The target was a cytosolic protein from Lacticaseibacillus, or possibly one domain of it.

Target sequence: METYNDVLKLLKRYGTYVHLGKRLYDMELVAIELDRLHKTGLLENSDYARAKIILNHAHEEEVRNPLKLTTRRKDTDDR

Starting nanobody, numbered sequentially rather than by an antibody scheme: QVQLVESGGGLVQPGGSLRLSCAASGSTFYVLVMGWYRQAPGKQRELVAHITIIGHTNYADSVKGRFTISRDNAKNTVYLQMNSLKPEDTAVYYCNEERVERRGGVYRPVDGYDSWGQGTQVTVSS

In silico complex, binder last:
Amino acid sequence: METYNDVLKLLKRYGTYVHLGKRLYDMELVAIELDRLHKTGLLENSDYARAKIILNHAHEEEVRNPLKLTTRRKDTDDR
Amino acid sequence: QVQLVESGGGLVQPGGSLRLSCAASGSTFYVLVMGWYRQAPGKQRELVAHITIIGHTNYADSVKGRFTISRDNAKNTVYLQMNSLKPEDTAVYYCNEERVERRGGVYRPVDGYDSWGQGTQVTVSS
Repeated sequence: METYNDVLKLLKRYGTYVHLGKRLYDMELVAIELDRLHKTGLLENSDYARAKIILNHAHEEEVRNPLKLTTRRKDTDDR
Repeated sequence: QVQLVESGGGLVQPGGSLRLSCAASGSTFYVLVMGWYRQAPGKQRELVAHITIIGHTNYADSVKGRFTISRDNAKNTVYLQMNSLKPEDTAVYYCNEERVERRGGVYRPVDGYDSWGQGTQVTVSS
């Protein structure tokens, strides 16, 4: 598990889909869902810790440089 | 349904302070974004500040350094601390929320015609 998309795939395996169309808001919901899965015991500590690190890096990058060079028009709500 | 209740407005002298609050009542949901807007007579409603569920804030340039937004997620309450108030801050202040629900593992927006409160009057007058 190395990328933000891998974190999304992890959530999908637990039956969670996060796609509101705004990346910062999606990432905030992903954080909430990771905490829920960990708190309920479904997600073990090692996967939780790694997923949180990946998410924090992706969130920090999105704050600094929102939607930098993607071609997805639906996801380009800034600049 | 879901209701937003603003409070804490009033009459204050220039340089004074007020603390606004807005509490949501209603169904279980996640409040992703809480914000404060203001509207002076004859003007358009403008963003003052907003704060996300994880605490990321944004401010209008006209209030930076004077106003502070914060939220208490346990109470679904947003606050606006207004310091160094000026006559141009005179307006009706409204809170707004972007809400989502989780149903069947899917997050979806909660549509709410009543996502705006009725407002609280702030008057800054010498």

All structures and outcomes here were computational predictions, not laboratory measurements.

## Candidate 1: I54V+V100P

The binder's Ile54, in CDR2, lay against target Glu28 and His59, while its Val100, in CDR3, touched target Leu20 and Leu29. With I54V+V100P applied, contact with the target was predicted to weaken. No reliable pose emerged. Valine shortens a side chain and proline restricts the backbone, so either replacement could have spoiled the fit.

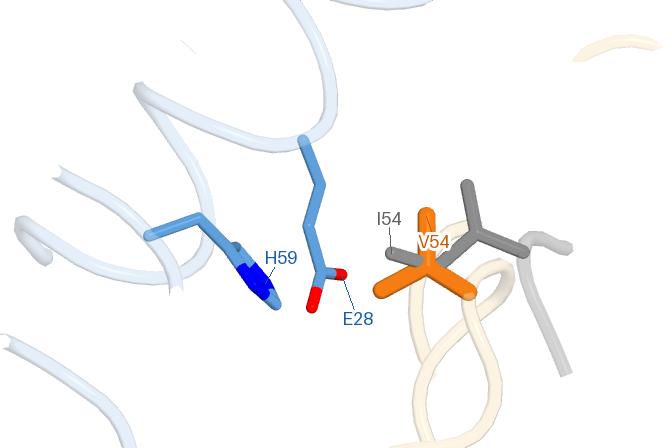
I54V near target Glu28 and His59, with the old side chain gray, the new one orange and target residues blue. Here and below, any dashes link polar atoms that lie close in one sampled model; the text follows the consensus of the predictions, so the two can differ.

## Candidate 2: P109Y

Pro109, in the binder's CDR3, rested on target Leu20. Computationally, the binder carrying P109Y bound more favorably than the starting design. The pose shifted, and Tyr109 still met Leu20. Its broad ring may have covered the leucine better, or removing proline may have let the loop settle. P109Y was carried forward.

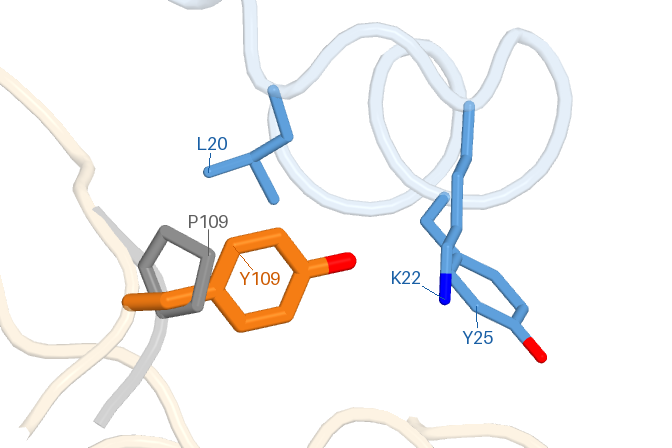
P109Y with target Leu20, Lys22 and Tyr25, the old binder overlaid on the new pose.

## Candidate 3: R102N+Y107K

In CDR3, binder Arg102 formed a salt bridge with target Glu33 and a hydrogen bond with Thr16, despite the like charge of nearby Arg36. Binder Tyr107 touched target Val18 and Leu29, hydrogen-bonded to Glu33 and paired backbones with Tyr17. Once R102N+Y107K was made, the predicted grip was far looser than that of the best design so far. No dependable pose was found, plausibly because a salt bridge and a well-connected ring went together.

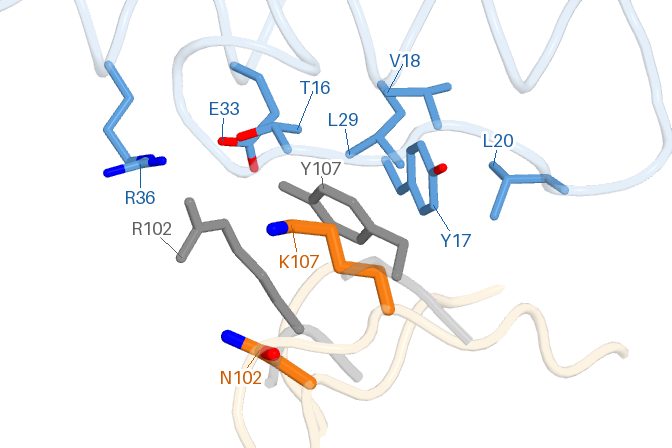
R102N+Y107K with target residues including Thr16, Tyr17, Leu29, Glu33 and Arg36.

## Candidate 4: I53F+D114T

The binder's Ile53, in CDR2, touched target Glu28 and Ile32 and hydrogen-bonded to Glu28 through its backbone. Its Asp114, in CDR3, formed a salt bridge with target Arg79. In the model, I53F+D114T behaved as a binder equivalent to the best design so far, and was not kept.

In a shifted pose, Phe53 retained the backbone bond and lay on target Ala31, Ile32 and Asp35, while Thr114 found no steady partner. Other contacts came and went, so gains and losses may have cancelled.

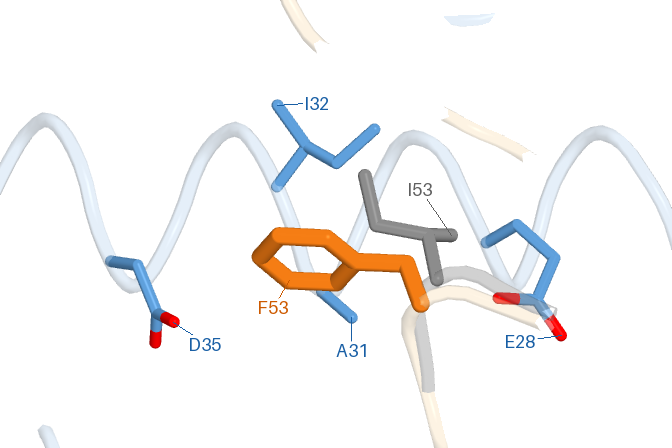
I53F with target Glu28, Ala31, Ile32 and Asp35, the old binder overlaid on the new pose.

## Candidate 5: Y59P+Y109W

Binder Tyr59, in CDR2, had no steady target contact, whereas binder Tyr109 leaned on target Leu20. In predicted binding, Y59P+Y109W was a step backward from the best design so far. Trp109 kept Leu20, hydrogen-bonded to its backbone and reached target Tyr25, so the contacts did not explain the decline. Pro59 stayed off the interface but might have distorted the nanobody's own backbone.

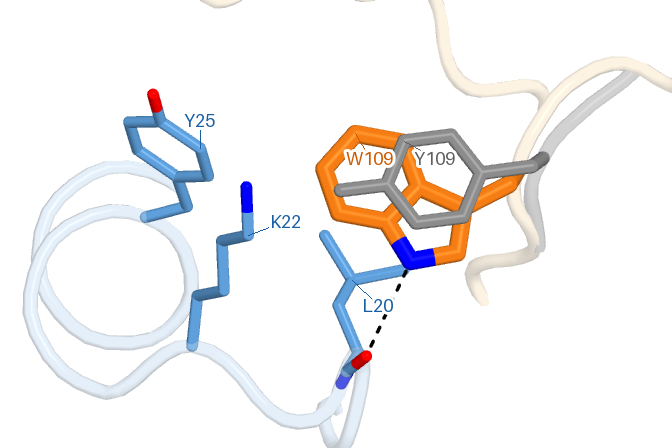
Y109W with target Leu20, Lys22 and Tyr25.

## Candidate 6: H56N

His56, in the binder's CDR2, touched target Val63. The model suggested that H56N left recognition of the target about the same. Asn56 gave up Val63 and hydrogen-bonded to target Glu28, while binder Ile53 lost its backbone bond to that glutamate. This looked like an even exchange, and the replacement was not kept.

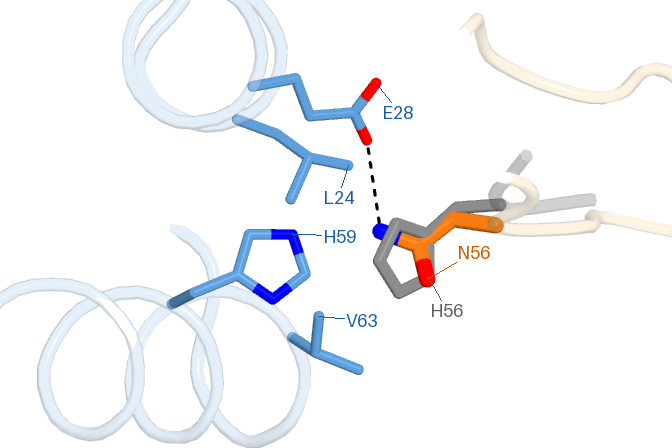
H56N with target Leu24, Glu28, His59 and Val63.

## Candidate 7: G105Q

Binder Gly105, in CDR3, made a backbone-to-backbone hydrogen bond with target Tyr17. With G105Q applied, contact with the target was expected to weaken. Gln105 kept that bond and added others to target Thr16 and the Tyr14 backbone. However, binder Tyr107 lost its backbone bond to Tyr17, and binder Arg102 lost Thr16 and pressed against the positive target Arg36. Glycine probably allowed a loop shape that a larger residue disturbed.

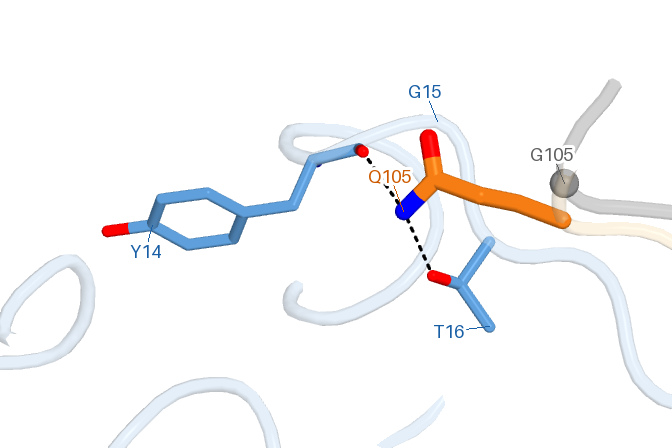
G105Q with target Tyr14, Gly15 and Thr16.

## Candidate 8: I53L+H56V

The binder's Ile53 lay on target Glu28 and Ile32, and its His56 on target Val63. Computationally, the binder carrying I53L+H56V bound comparably to the best design so far, which stayed in place. Although the pose moved, Leu53 retained Ile32 and the backbone bond to Glu28, and Val56 retained Val63. Both nonpolar side chains apparently did much the same job as their predecessors.

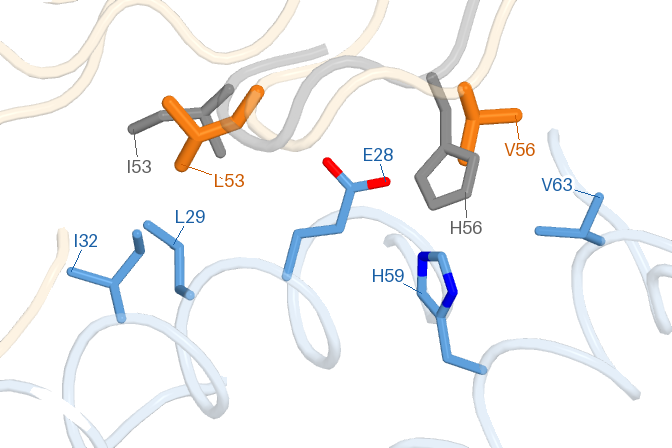
I53L+H56V with target Glu28, Leu29, Ile32, His59 and Val63.

## Candidate 9: I53T+Y107W

Binder Ile53 covered target Glu28 and Ile32, while binder Tyr107 contacted target Tyr17, Val18, Leu29 and Glu33. Once I53T+Y107W was made, the modelled grip was looser than that of the best design so far. Thr53 kept only its backbone bond to Glu28, and Trp107 preserved both hydrogen bonds but lost Val18. Reduced nonpolar packing at either site could have been responsible, even though binder Tyr30 gained target Ile32.

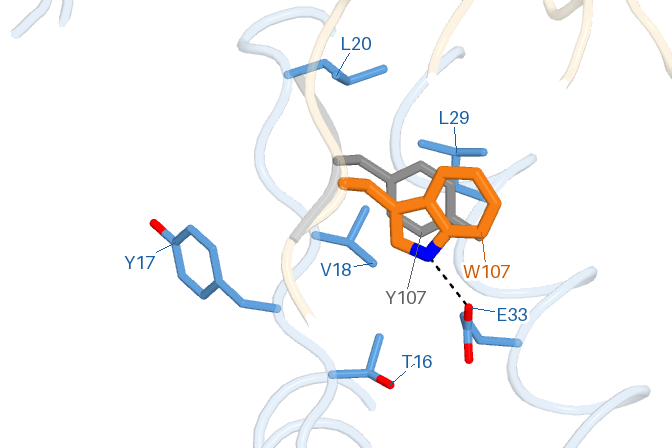
Y107W with target residues including Tyr17, Val18, Leu29 and Glu33.

## Candidate 10: V100S+R102H

The binder's Val100 touched target Leu20, and its Arg102 engaged target Thr16 and Glu33. In the prediction, V100S+R102H behaved as a severely compromised binder, and its pose was uncertain. Serine offers a leucine little nonpolar surface, and histidine is shorter than arginine and usually uncharged. Either could have contributed.

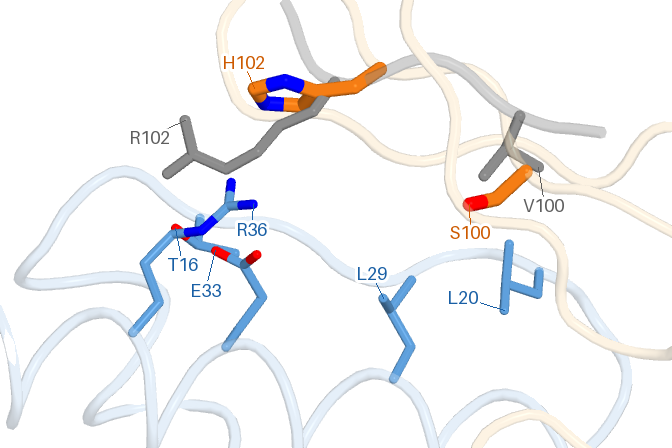
V100S+R102H with target Thr16, Leu20, Leu29, Glu33 and Arg36.

## Candidate 11: I54L+H56V

Binder Ile54 sat against target Glu28 and His59, and binder His56 against target Val63. In predicted binding, I54L+H56V was a large improvement over the best design so far, and both replacements were carried forward.

Leu54 kept both neighbors and added a backbone hydrogen bond to Glu28, while Val56 reached target Leu24 as well as Val63. Binder Tyr30 and Tyr107 also gained target Ile32 and Thr16, respectively. Leucine branches farther from the backbone than isoleucine, which may have seated CDR2 more snugly. H56V had brought no gain alongside I53L, hinting at a role for Leu54, but neither replacement was tested alone.

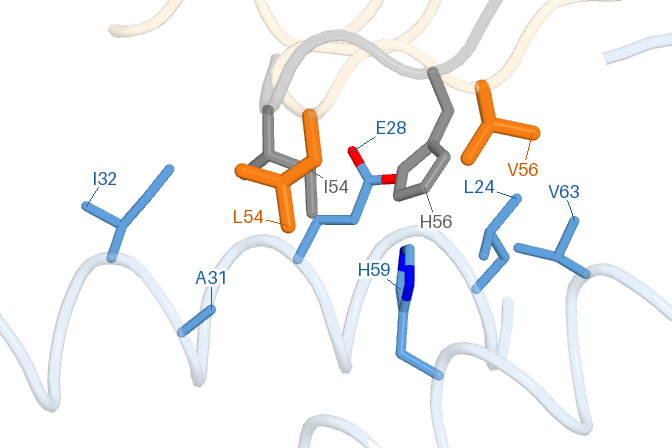
I54L+H56V with target residues including Leu24, Glu28, His59 and Val63.

## Candidate 12: L54S+V106A

The binder's Leu54 lay on target Glu28 and His59, and its Val106, in CDR3, on target Tyr17. The model suggested that L54S+V106A hindered recognition of the target. Ser54 hydrogen-bonded to Glu28 through both backbone and side chain but lost the packing, and Ala106 only grazed Tyr17. Binder Ile53 also lost its bond to Glu28, and binder Val56 left target Leu24. One added polar contact apparently could not offset shrinking two nonpolar side chains.

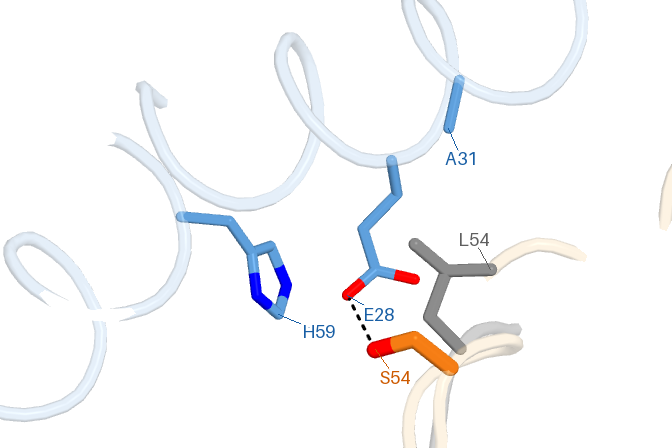
L54S with target Glu28, Ala31 and His59.

## Candidate 13: L32W+G105H

Binder Leu32, in CDR1, nestled against target Tyr25 and Leu29, while binder Gly105 paired with the backbone of target Tyr17. With L32W+G105H applied, contact with the target was predicted to weaken sharply.

Trp32 lost both partners and merely brushed target Glu28, suggesting that it was too bulky. His105 kept its backbone bond and touched target Gly15, but binder Val106 lost Tyr17, as did the backbone of binder Tyr107. That last loss echoed G105Q, though the two replacements here could not be separated.

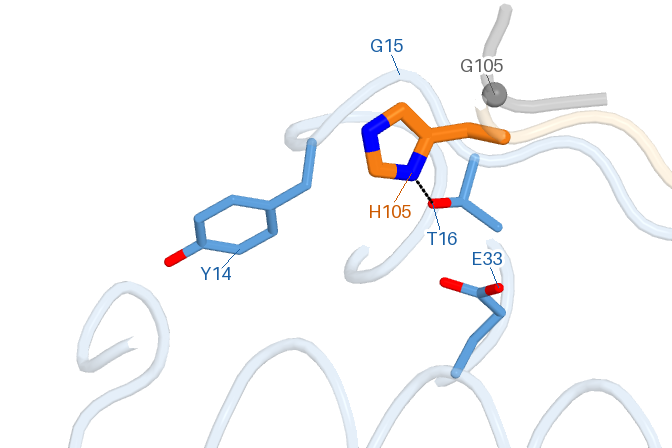
G105H with target Tyr14, Gly15, Thr16 and Glu33.

## Candidate 14: L54E+Y107K

The binder's Leu54 adjoined target Glu28 and His59, and its Tyr107 spanned target Thr16, Tyr17, Val18, Leu29 and Glu33. Computationally, the binder carrying L54E+Y107K bound far less favorably than the best design so far. No trustworthy pose resulted. Glu54 might have repelled Glu28, and lysine, although opposite in charge to Glu33, could hardly reproduce a ring's broad packing.

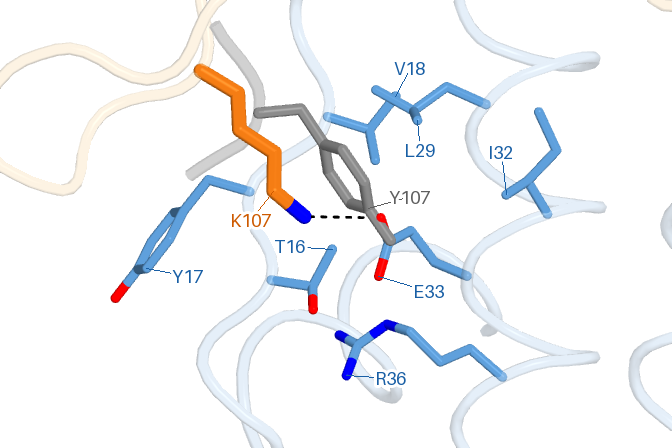
Y107K with target residues including Tyr17, Val18, Leu29 and Glu33.

## Candidate 15: L32I+V110A

Binder Leu32 touched target Tyr25 and Leu29, whereas binder Val110, in CDR3, had no lasting target contact. Once L32I+V110A was made, the predicted grip was tighter than that of the best design so far, and both replacements were kept. Ile32 had the same partners, Ala110 had none, and binder Arg102 lost its hydrogen bond to target Thr16. The contacts did not explain the gain, which may have reflected subtle changes in fit or loop shape.

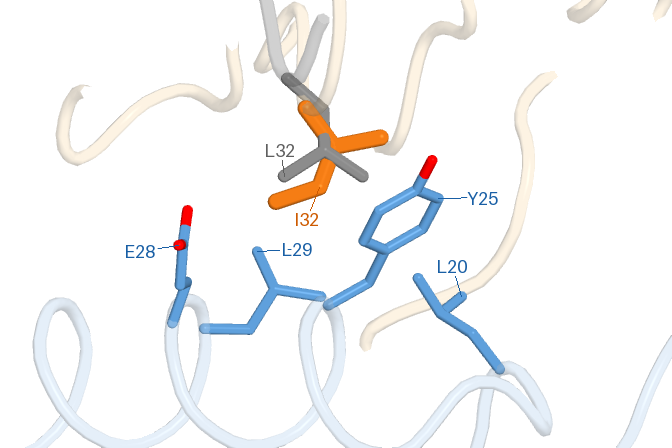
L32I with target Leu20, Tyr25, Glu28 and Leu29.

## Candidate 16: Y30W+R102G

The binder's Tyr30, in CDR1, rested on target Ile32, and its Arg102 paired with target Glu33 near Arg36. In the model, Y30W+R102G behaved as a compromised binder. Trp30 still touched the isoleucine, but Gly102 made no steady contact and binder Tyr107 lost target Thr16. The missing salt bridge was a likely cause, consistent with the other Arg102 replacements, although none was made alone.

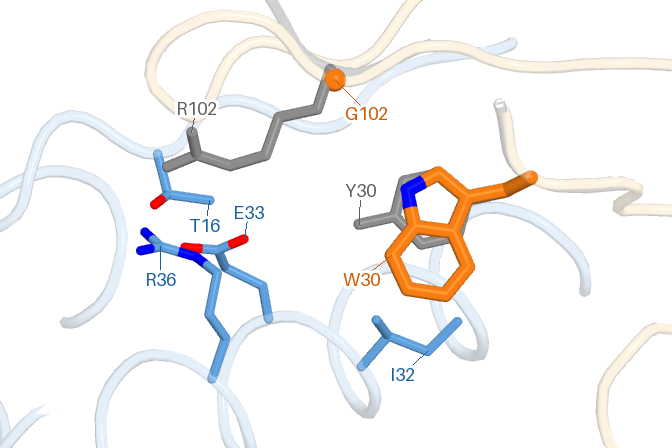
Y30W+R102G with target Thr16, Ile32, Glu33 and Arg36.

## Candidate 17: V33I+L54M

Binder Val33, in CDR1, touched target Tyr25, while binder Leu54 lay on target Glu28 and bonded to it through the backbone. In predicted binding, V33I+L54M was neither a gain nor a loss, and it was not kept. Ile33 retained Tyr25, and Met54 retained both Glu28 contacts and reached target His59. These similar nonpolar side chains seemed to fill the same spaces adequately.

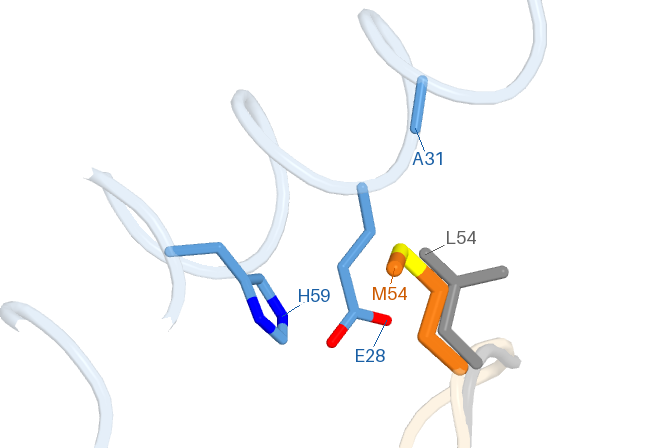
L54M with target Glu28, Ala31 and His59.

## What the predictions favored

The best design overall was candidate 15, carrying L32I+I54L+H56V+P109Y+V110A. It had a confidently modelled interface and was predicted to bind far better than the starting nanobody.

Final sequence: QVQLVESGGGLVQPGGSLRLSCAASGSTFYVIVMGWYRQAPGKQRELVAHITILGVTNYADSVKGRFTISRDNAKNTVYLQMNSLKPEDTAVYYCNEERVERRGGVYRYADGYDSWGQGTQVTVSS

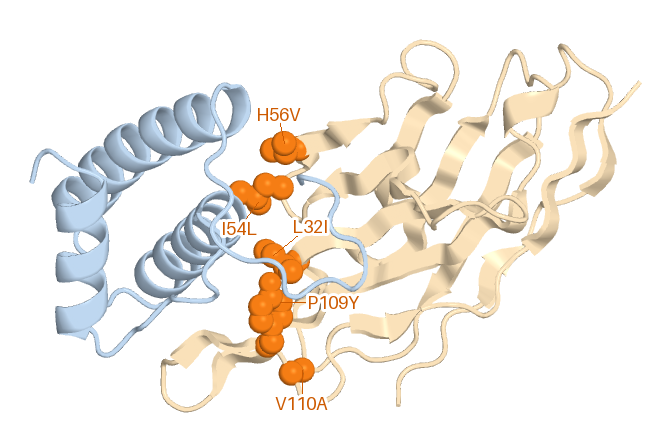
The final complex, with the target pale blue, the binder pale orange and side chains that differ from the start as orange spheres.

Against the target's helical surface, the predictions favored medium-sized nonpolar side chains: binder Ile32 and Val33 on target Tyr25, binder Ile32 and Val100 on target Leu29, and binder Val56 on target Val63. Target Glu28 took hydrogen bonds from binder Thr52 and the backbones of positions 53 and 54. Binder position 53 accepted isoleucine, leucine or phenylalanine against target Ile32, which binder Tyr30 also covered, while position 54 did best with leucine or methionine.

In CDR3, the predictions favored Gly105 and Tyr107 pairing with the backbone of target Tyr17, with Val106 resting on that residue. Target Glu33 was served by the charge of binder Arg102 and a hydrogen bond from Tyr107, and target Leu20 by binder Val100 and the ring of Tyr109.

The changes to avoid, mostly inferred from paired replacements, were a side chain at binder position 105, great bulk at 32, small or acidic residues at 54, proline or serine at 100, and loss of Arg102 or Tyr107. Extra hydrogen bonds did not reliably improve predicted binding, especially where existing packing or backbone pairing was lost.